The target is a maltose/galactoside acetyltransferase domain-containing protein from Pseudogymnoascus, or possibly one domain of it. Its site combines a helical surface with neighbouring loops and strands, and the binder is an antibody Fv.

Target sequence: MASALEHLNVRDLTKEELDAATECERQIADLKFIPSIDGHDVCDDPTRLGIASEAFYKKFNPWSKMGGRNIQLQAFRFDKRAKLPMYGGSMLFIPTVITGSATIAGQALKVGSYVELTSDVTVEPQVCCLVFRAN

Starting design: VH: QVQLVQSGAEVKKPGASVKVSCKAFGYSDIYSMVHWVRQAPGQGLEWVGWISMEGGDTNYAQKFQGRVTMTRDTSISTAYMELSRLRSDDTAVYYCARGLFFQNWLDIWGQGTMVTVSS VL: DIQMTQSPSSVSASVGDRVTIACRASESVYQYLNWYQQRPGKAPQLLIYAASRLMSGVPSRFSGSGSGTDFTLTINSLQPEDFATYYCQQYLTQSFTFGGGTKLEIK

Predicted starting complex, target first:
């Protein structure tokens, strides 16, 4: 029987994508992050997040990966275990900083890769990430 | 700062078409979506649709399917909205609005283009 | 399409008052809700995104709250420049929808 683990597709970033994601993280590290209902922190400066992420967006091209839909970028910090809801859409989860043994849906996270998600997941700390959502 | 500048007011007869332009100044961000929102005199805001500047994909409100066409020219940072088979209840101010591509809000608005449809 | 219903349709208030404006979605939009201010003769201006987060430069007398289907915009200590029409707007789906607006008038 074939596995049905499609929601845990892990893919490698290219060198250029990783360098751009790392630079984006450097620019946003000191921005304001506030708690969400779901227990993780969310960047509360969308204009500066947008500016900081432009180079990564160009290289990563989430539009082509997610089918040209209305795509929202968010930046999160997981300092404790939290649920990451999908709201009926899909998500690309890009870890940018990992401290310790962070996991998503029980699978180890790795800087230099990203995870394609189509269902709600639990994230174990500590991880900073960029997330593209498409609904 | 980013600015959206729209084409000037139009007066049209029923059955005609109108094409409104929306040019971005201040930066050239091909990743943003350009939304069109209209407002009839004394009425609320009504979403018409959006166009992706990068890929040219569109999504139109059901009410406008078959009558609206949105296009863009990325070389001059300009989006267009064309509405055909005009009728008097299409009289409205037509706004373009955008945010950065990854943002799902409309924080930058054009000045509006008055389109008057009268016989 | 998700329907957005605002109440009241208009409200009269004095400078210094506290005003609360409600917005209800026909189905859950989670936190994907914006508030806009439109002064007469002007384009709308985004005040609040993600239900509760103030745009840069928006005075702290504005606040937003709610999630799911029920949302509130609150203006504490009204100023003369706050007399305008306010719109909520959901952005969960690909087909954005606005509330009908709430006109805030000077008493």
């Amino acid at each position: 029987m074939a596995s049905a683990l499609e929601h845990l597709n892990v893919r490698d970033l290219t060198k250029e994508e990783l360098d751009a994601a790392t630079e984006c993280e450097r620019q946003i590290a000191d921005l304001k992050f506030i708690p969400s209902i779901d227990g993780h922190d969310v960047c509360d400066d969308p204009t500066r997040l947008g500016i900081a992420s432009e180079a990564f967006y160009k290289k990563f091209n989430p539009w082509s990966k997610m089918g040209g839909r209305n795509i929202q970028l968010q930046a999160f910090r997981f300092d404790k275990r939290a649920k990451l809801p999908m709201y009926g859409g899909s998500m690309l989860f890009i870890p940018t900083v990992i401290t310790g043994s962070a996991t998503i849906a029980g699978q180890a996270l790795k800087v230099g890769s990203y995870v394609e998600l189509t269902s709600d997941v639990t994230v174990e700390p500590q991880v900073c990430c960029l997330v593209f959502r498409a609904n | 700062q980013v600015q959206l500048v729209q084409s000037g007011a139009e007066v049209k007869k029923p059955g005609a078409s109108v094409k409104v332009s929306c040019k971005a100044f201040g930066y050239s961000d091909i990743y943003s979506m350009v939304h069109w929102v209209r407002q009839a005199p004394g009425q609320g805001l009504e979403w018409v649709g959006w166009i992706s500047m990068e890929g040219g994909d569109t999504n139109y409100a059901q009410k406008f399917q078959g009558r609206v066409t949105m296009t863009r020219d990325t070389s001059i940072s300009t989006a267009y909205m064309e509405l055909s088979r005009l009728r008097s209840d299409d009289t409205a101010v037509y706004y373009c609005a955008r945010g950065l591509f990854f943002q799902n809000w409309l924080d930058i608005w054009g000045q509006g283009t008055m389109v008057t449809v009268s016989s | 399409d998700i329907q957005m219903t605002q109440s009241p349709s208009s409200v009269s208030a004095s400078v210094g008052d506290r005003v609360t404006i409600a917005c209800r979605a026909s189905e859950s939009v989670y936190q994907y809700l914006n508030w806009y201010q439109q002064r007469p003769g002007k384009a709308p201006q985004l005040l609040i995104y993600a239900a509760s987060r103030l745009m840069s430069g928006v005075p702290s007398r504005f606040s937003g709250s709610g999630s799911g289907t029920d949302f509130t915009l609150t203006i504490n200590s009204l100023q003369p420049e706050d007399f305008a029409t306010y719109y909520c707007q959901q952005y969960l789906t690909q087909s954005f929808t606005f509330g009908g607006g709430t006109k805030l008038e000077i008493k």

Binder residues carry the prefix HC (heavy chain) or LC (light chain), and unprefixed residues belong to the target. Numbering runs sequentially along each chain rather than following an antibody scheme. All structures are models, and every effect on binding is predicted from them rather than measured. Each trial modifies the best design so far, the incumbent, and is compared with it.

Initially, HC CDR1 and CDR2 lie against Y57, K58, W63 and N70, while HC CDR3 reaches P46, Q72 and L73. The LC contacts include D44, Y87, R133 and N135.

The first trial introduces HC S52H, and scoring suggests far better binding. The CDR2 serine already rests against W63; histidine keeps that contact and adds a hydrogen bond to it. A ring with polar nitrogens plausibly suits the indole better than a short hydroxyl side chain does. Although HC H52 arrives at the cost of the hydrogen bonds from LC L92 and LC Q94 to N135, the variant becomes the incumbent.

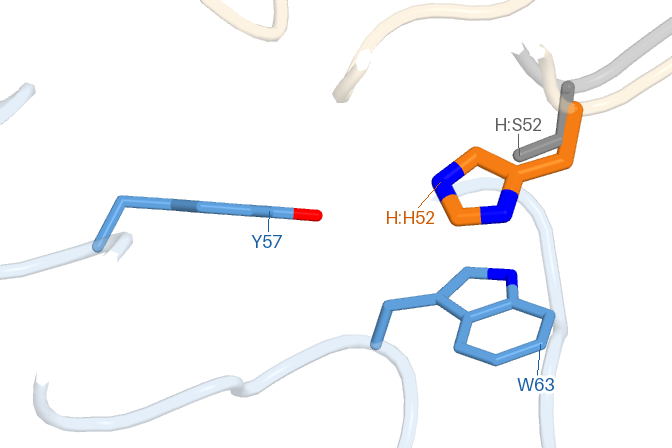
HC S52H is shown beside Y57 and W63, with the old side chain in gray, the new one in orange and target residues in blue. Each close-up shows one of several predicted models, with close polar atoms joined by dashes; a bond that most other predictions lack is treated as absent in the text.

The LC L92N variant shows essentially unchanged predicted binding. In CDR3, leucine leans on N135, whereas asparagine hydrogen-bonds to it through both backbone and side chain. Elsewhere, HC Q103 gains a hydrogen bond to the P46 backbone, and LC F96 replaces HC W50 against N70. The new bonds may only repay the cost of removing water from polar groups. The incumbent stands.

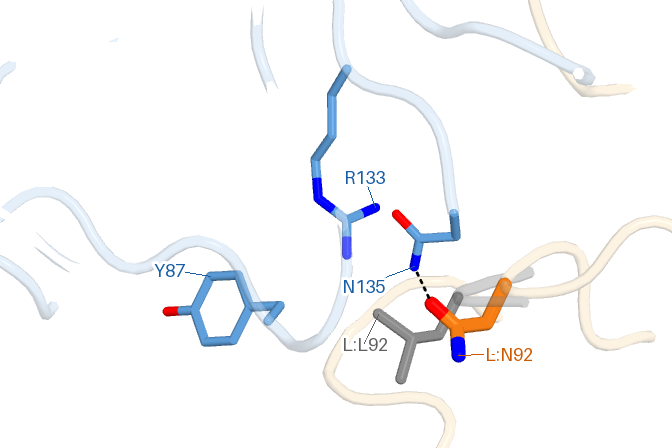
LC L92N is shown with Y87, R133 and N135.

With HC G55Y/F102L, the binder is expected to bind about as tightly as the incumbent. The CDR2 glycine has no stable contact, while tyrosine hydrogen-bonds to N61 and lies against W63. In CDR3, leucine retains phenylalanine's contacts with Y57 and L73 but exchanges E54 for F132. The hydrogen bond to W63 also passes from HC H52 to HC D57. Gains and losses may cancel, and neither substitution is kept.

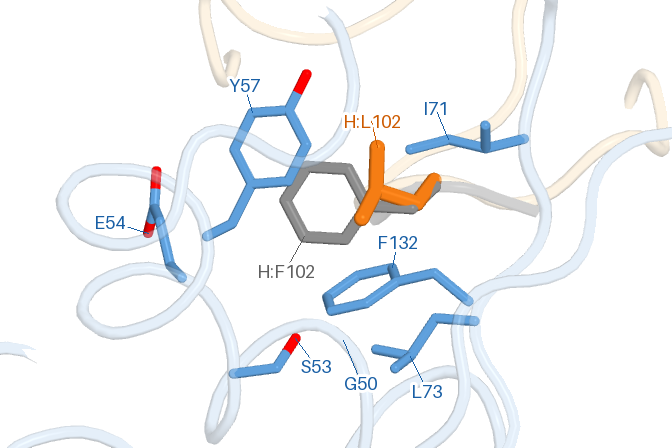
HC F102L is shown among target residues including E54, Y57, L73 and F132.

The next substitution is HC M33F, and its predicted effect is a much looser hold. The CDR1 methionine sits against W63 and N70; phenylalanine touches both and also R69. The contacts alone do not explain the loss, though a rigid, bulky ring may fit poorly where a flexible chain can adapt. Methionine stays in the incumbent.

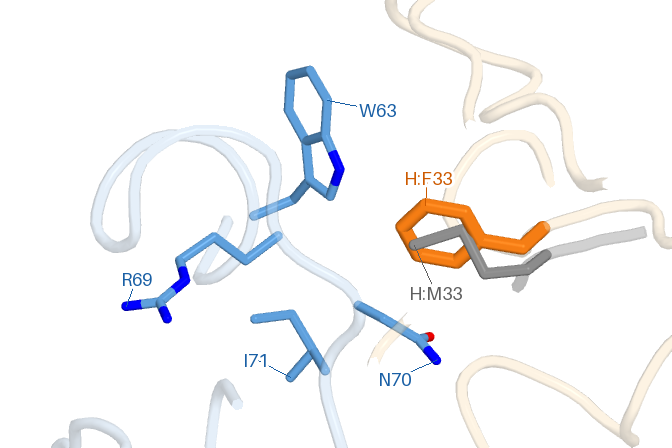
HC M33F appears with W63, R69, N70 and I71.

Scoring LC Y49E/T93V suggests far poorer binding. The framework tyrosine hydrogen-bonds to D44 and rests on P46, while the CDR3 threonine has no consistent partner. The variant cannot be placed reliably on the target, so its contacts are unknown. Glutamate would remove the ring from P46 and bring a negative charge near D44, a plausible cause, although the valine's share cannot be separated. Both substitutions are discarded.

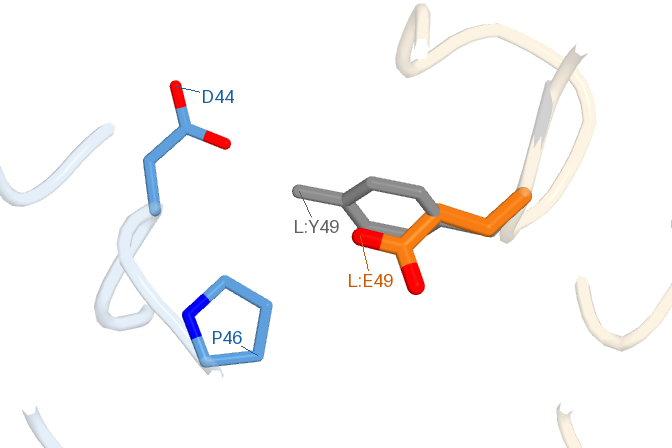
LC Y49E is overlaid on the incumbent's pose, beside D44 and P46.

The LC Y32F variant shows better predicted binding. The CDR1 tyrosine lies against Y87 and R133, and phenylalanine preserves these contacts while also reaching Q72. The tyrosine's initial hydrogen bond to R133 is already absent in the incumbent, so removing the hydroxyl may spare the interface an unpaired polar group. This variant becomes the incumbent, with HC S52H retained.

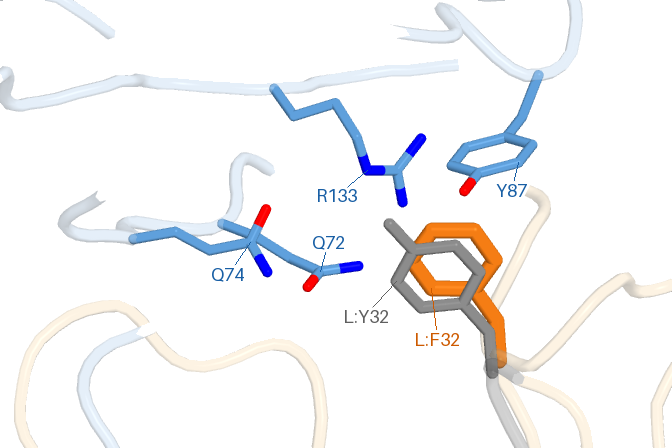
LC Y32F is shown with Q72, Y87, Q74 and R133.

With HC M33P/LC M55Q, the binder is expected to bind more tightly. Proline gives up methionine's contact with W63 and only grazes N70, and LC position 55, in CDR2, has no lasting contact before or after. Elsewhere, HC W50 gains R69, and HC F102 gains P62 and I71. Meanwhile HC N104 and LC F32 lose contact with Q72, and LC Y49 loses its hydrogen bond to D44.

A compact residue at HC position 33 may let neighbouring loops settle closer, which would also fit the poor result with phenylalanine. Neither substitution is tested alone, however, and both pass into the incumbent.

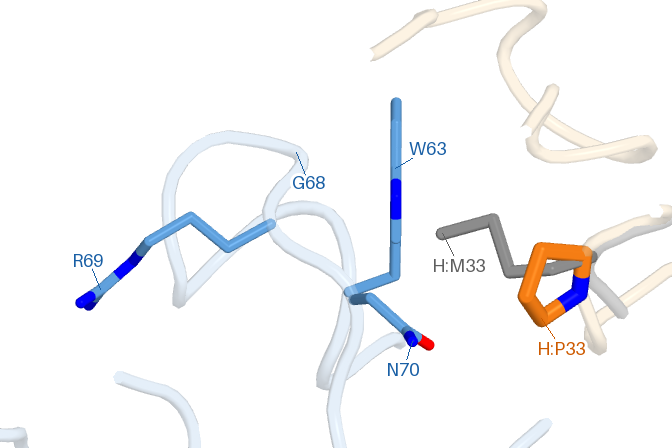
HC M33P appears beside W63, G68, R69 and N70.

The substitution HC F101Y leaves the predicted hold about the same. This CDR3 phenylalanine covers T47, G50 and I51 on the helical surface, and tyrosine keeps G50 and I51 but not T47. The shared ring probably does the useful work, since glycine's lack of a side chain lets it approach the helix. The incumbent keeps phenylalanine.

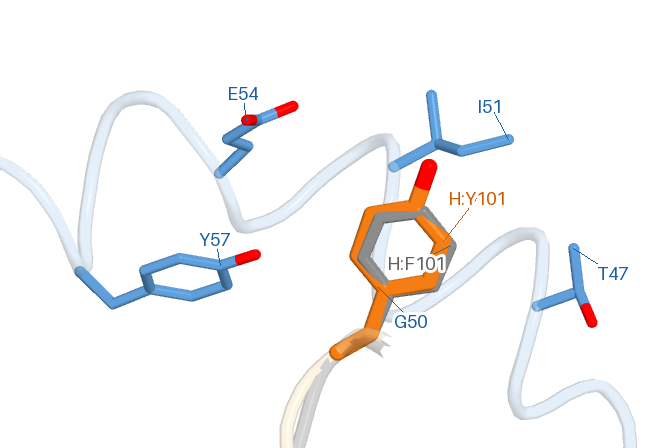
HC F101Y is shown with T47, G50, I51, E54 and Y57.

Scoring HC Y31Q/LC F96N suggests little change in binding. The HC CDR1 tyrosine lies against Y57 and K58, whereas glutamine only brushes these residues, N61 and W63. In LC CDR3, phenylalanine and asparagine alike make marginal contact with N70. Neither ring appears essential in this setting, but the pair offers no advantage and is not adopted.

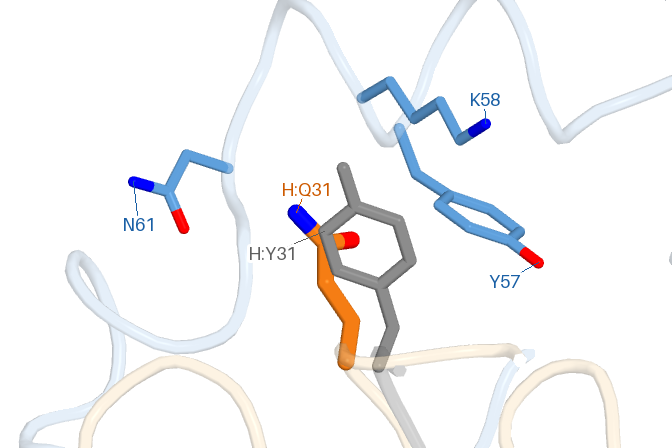
HC Y31Q appears with Y57, K58 and N61.

The LC Y91G variant shows much the same computed binding. The CDR3 tyrosine only skims Q72, and glycine is similarly peripheral to R133. Elsewhere, HC Y31 gains W63, HC F102 trades its P62 contact for a backbone hydrogen bond with L73, and HC N104 shifts its hydrogen bonding from N70 and I71 to Q72. These rearrangements apparently balance, and the incumbent is retained.

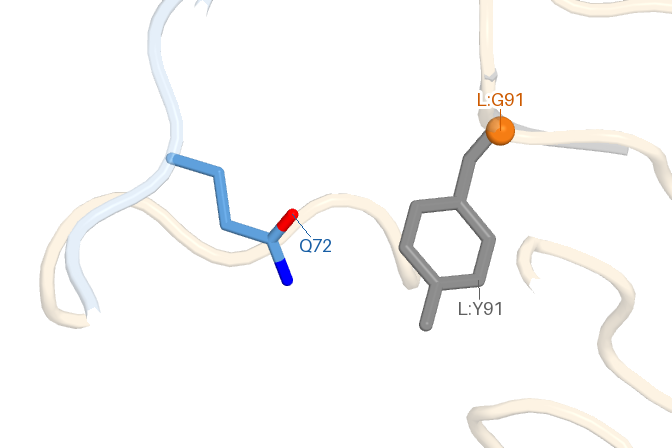
LC Y91G is shown beside Q72.

With HC Y27F/F102D, the binder is expected to bind less tightly. In CDR1, phenylalanine loses tyrosine's hydrogen bond to E54 and finds no stable replacement. HC F102 occupies a largely hydrophobic patch formed by Y57, P62, I71, Q72, L73 and F132, whereas aspartate scarcely reaches Q72 and L73. A short, charged side chain probably suits this patch poorly, although either substitution could contribute to the loss. Neither is kept.

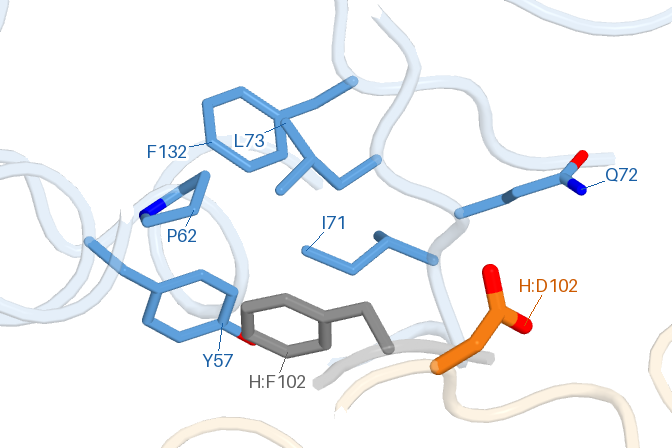
HC F102D is shown with Y57, P62, I71, Q72, L73 and F132.

For HC D57Q, the predicted hold is neither appreciably tighter nor looser. The CDR2 aspartate sits against G68, while glutamine makes only glancing contact with G68 and W63. The aspartate forms no salt bridge with the target, which may explain why its charge is dispensable. The incumbent is unchanged.

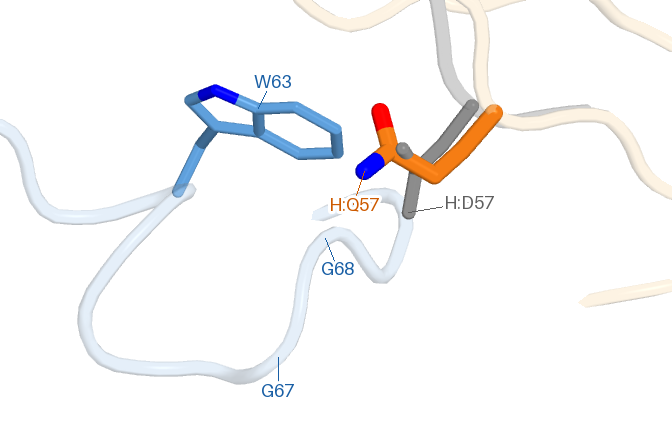
HC D57Q appears beside W63, G67 and G68.

Scoring LC L92I suggests about the same binding. Isoleucine rests against N135 as leucine does, offering similar bulk with different branching. Together with the asparagine trial, this points to a tolerant position beside the end of the target chain. Leucine remains.

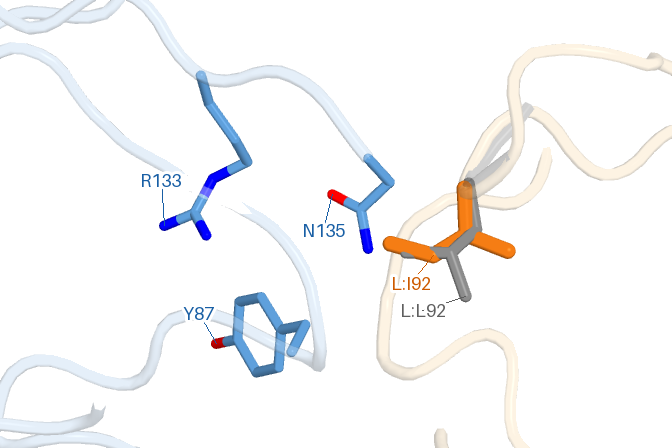
LC L92I is shown with Y87, R133 and N135.

The HC N104Y variant shows poorer predicted binding. The CDR3 asparagine hydrogen-bonds to N70 and the backbone of I71. Tyrosine instead bonds to the backbones of N70 and R133 and lies along N70, I71 and Q72, while LC Q94 gains contact with N135. These broader contacts do not account for the decline; possibly the small amide matches the loop's geometry better than a large ring. The substitution is rejected.

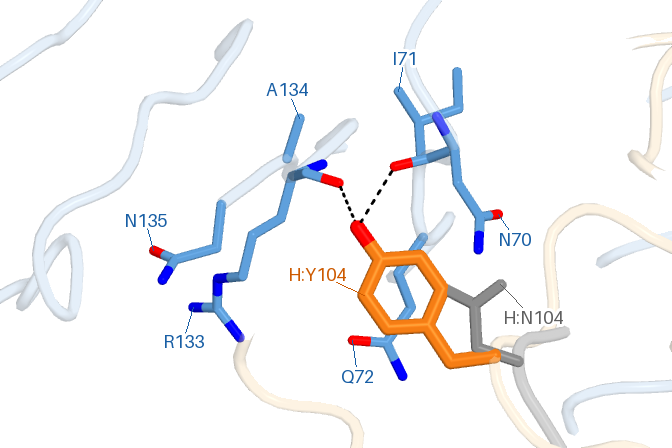
HC N104Y appears with N70, I71, Q72, R133, A134 and N135.

With HC F102L/LC Q31Y, the binder is expected to bind roughly as tightly as before. Leucine keeps Y57, I71, L73 and F132, loses P62 and Q72, and adds a backbone hydrogen bond with L73. In LC CDR1, glutamine's hydrogen bond to Y87 gives way to a tyrosine that rests on Y87 and bonds to Q74. Leucine again seems adequate for the hydrophobic patch, though it is never tested alone. The incumbent stands.

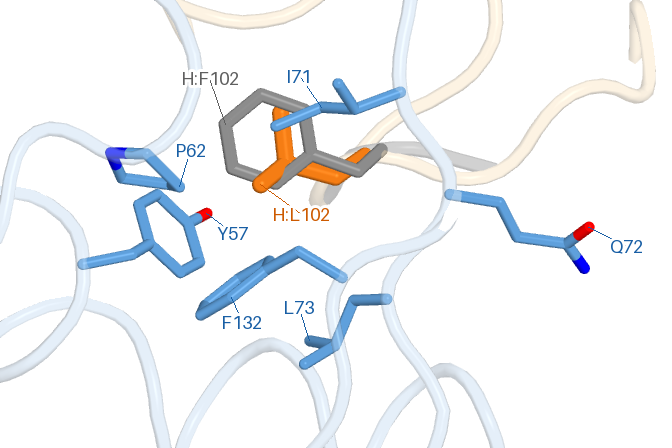
HC F102L is shown with Y57, P62, I71, Q72, L73 and F132.

The best design overall carries HC M33P/S52H and LC Y32F/M55Q. It is predicted to bind far better than the starting design, and its interface is modelled with confidence.

Final design: VH: QVQLVQSGAEVKKPGASVKVSCKAFGYSDIYSPVHWVRQAPGQGLEWVGWIHMEGGDTNYAQKFQGRVTMTRDTSISTAYMELSRLRSDDTAVYYCARGLFFQNWLDIWGQGTMVTVSS VL: DIQMTQSPSSVSASVGDRVTIACRASESVYQFLNWYQQRPGKAPQLLIYAASRLQSGVPSRFSGSGSGTDFTLTINSLQPEDFATYYCQQYLTQSFTFGGGTKLEIK

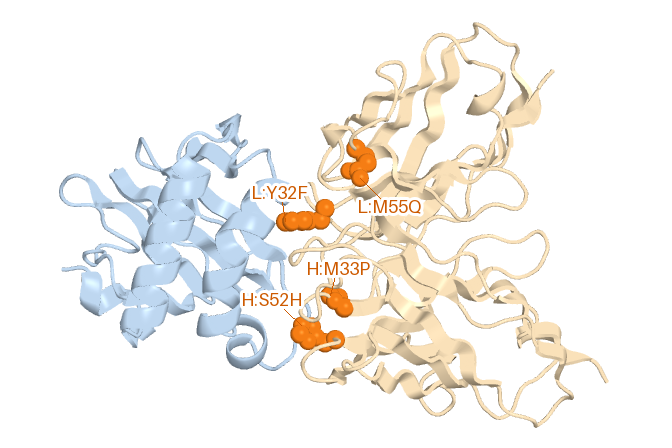
The final complex shows the target in pale blue and the binder in pale orange, with side chains that differ from the start as orange spheres.

The predictions favor an interface centred on HC CDR3, with an aromatic ring at HC 101 over G50 and I51, a hydrophobic side chain at HC 102 against Y57, L73 and F132, and a small amide at HC 104 beside N70. Around this core they favor histidine at HC 52 for W63, the largest single gain, and phenylalanine at LC 32 against Y87 and R133. Proline at HC 33 is favored in combination with glutamine at LC 55. The best model also retains LC Y49 on P46, a salt bridge from LC R53 to D44, and a hydrogen bond from HC Y27 to E54.

The predictions disfavor bulky rings at HC 33 and HC 104 and, on the weaker evidence of paired substitutions, acidic residues at HC 102 and LC 49. Positions such as HC 57, LC 91 and LC 92 tolerate the changes tried without benefit, and additional contacts alone are an unreliable guide to better predicted binding.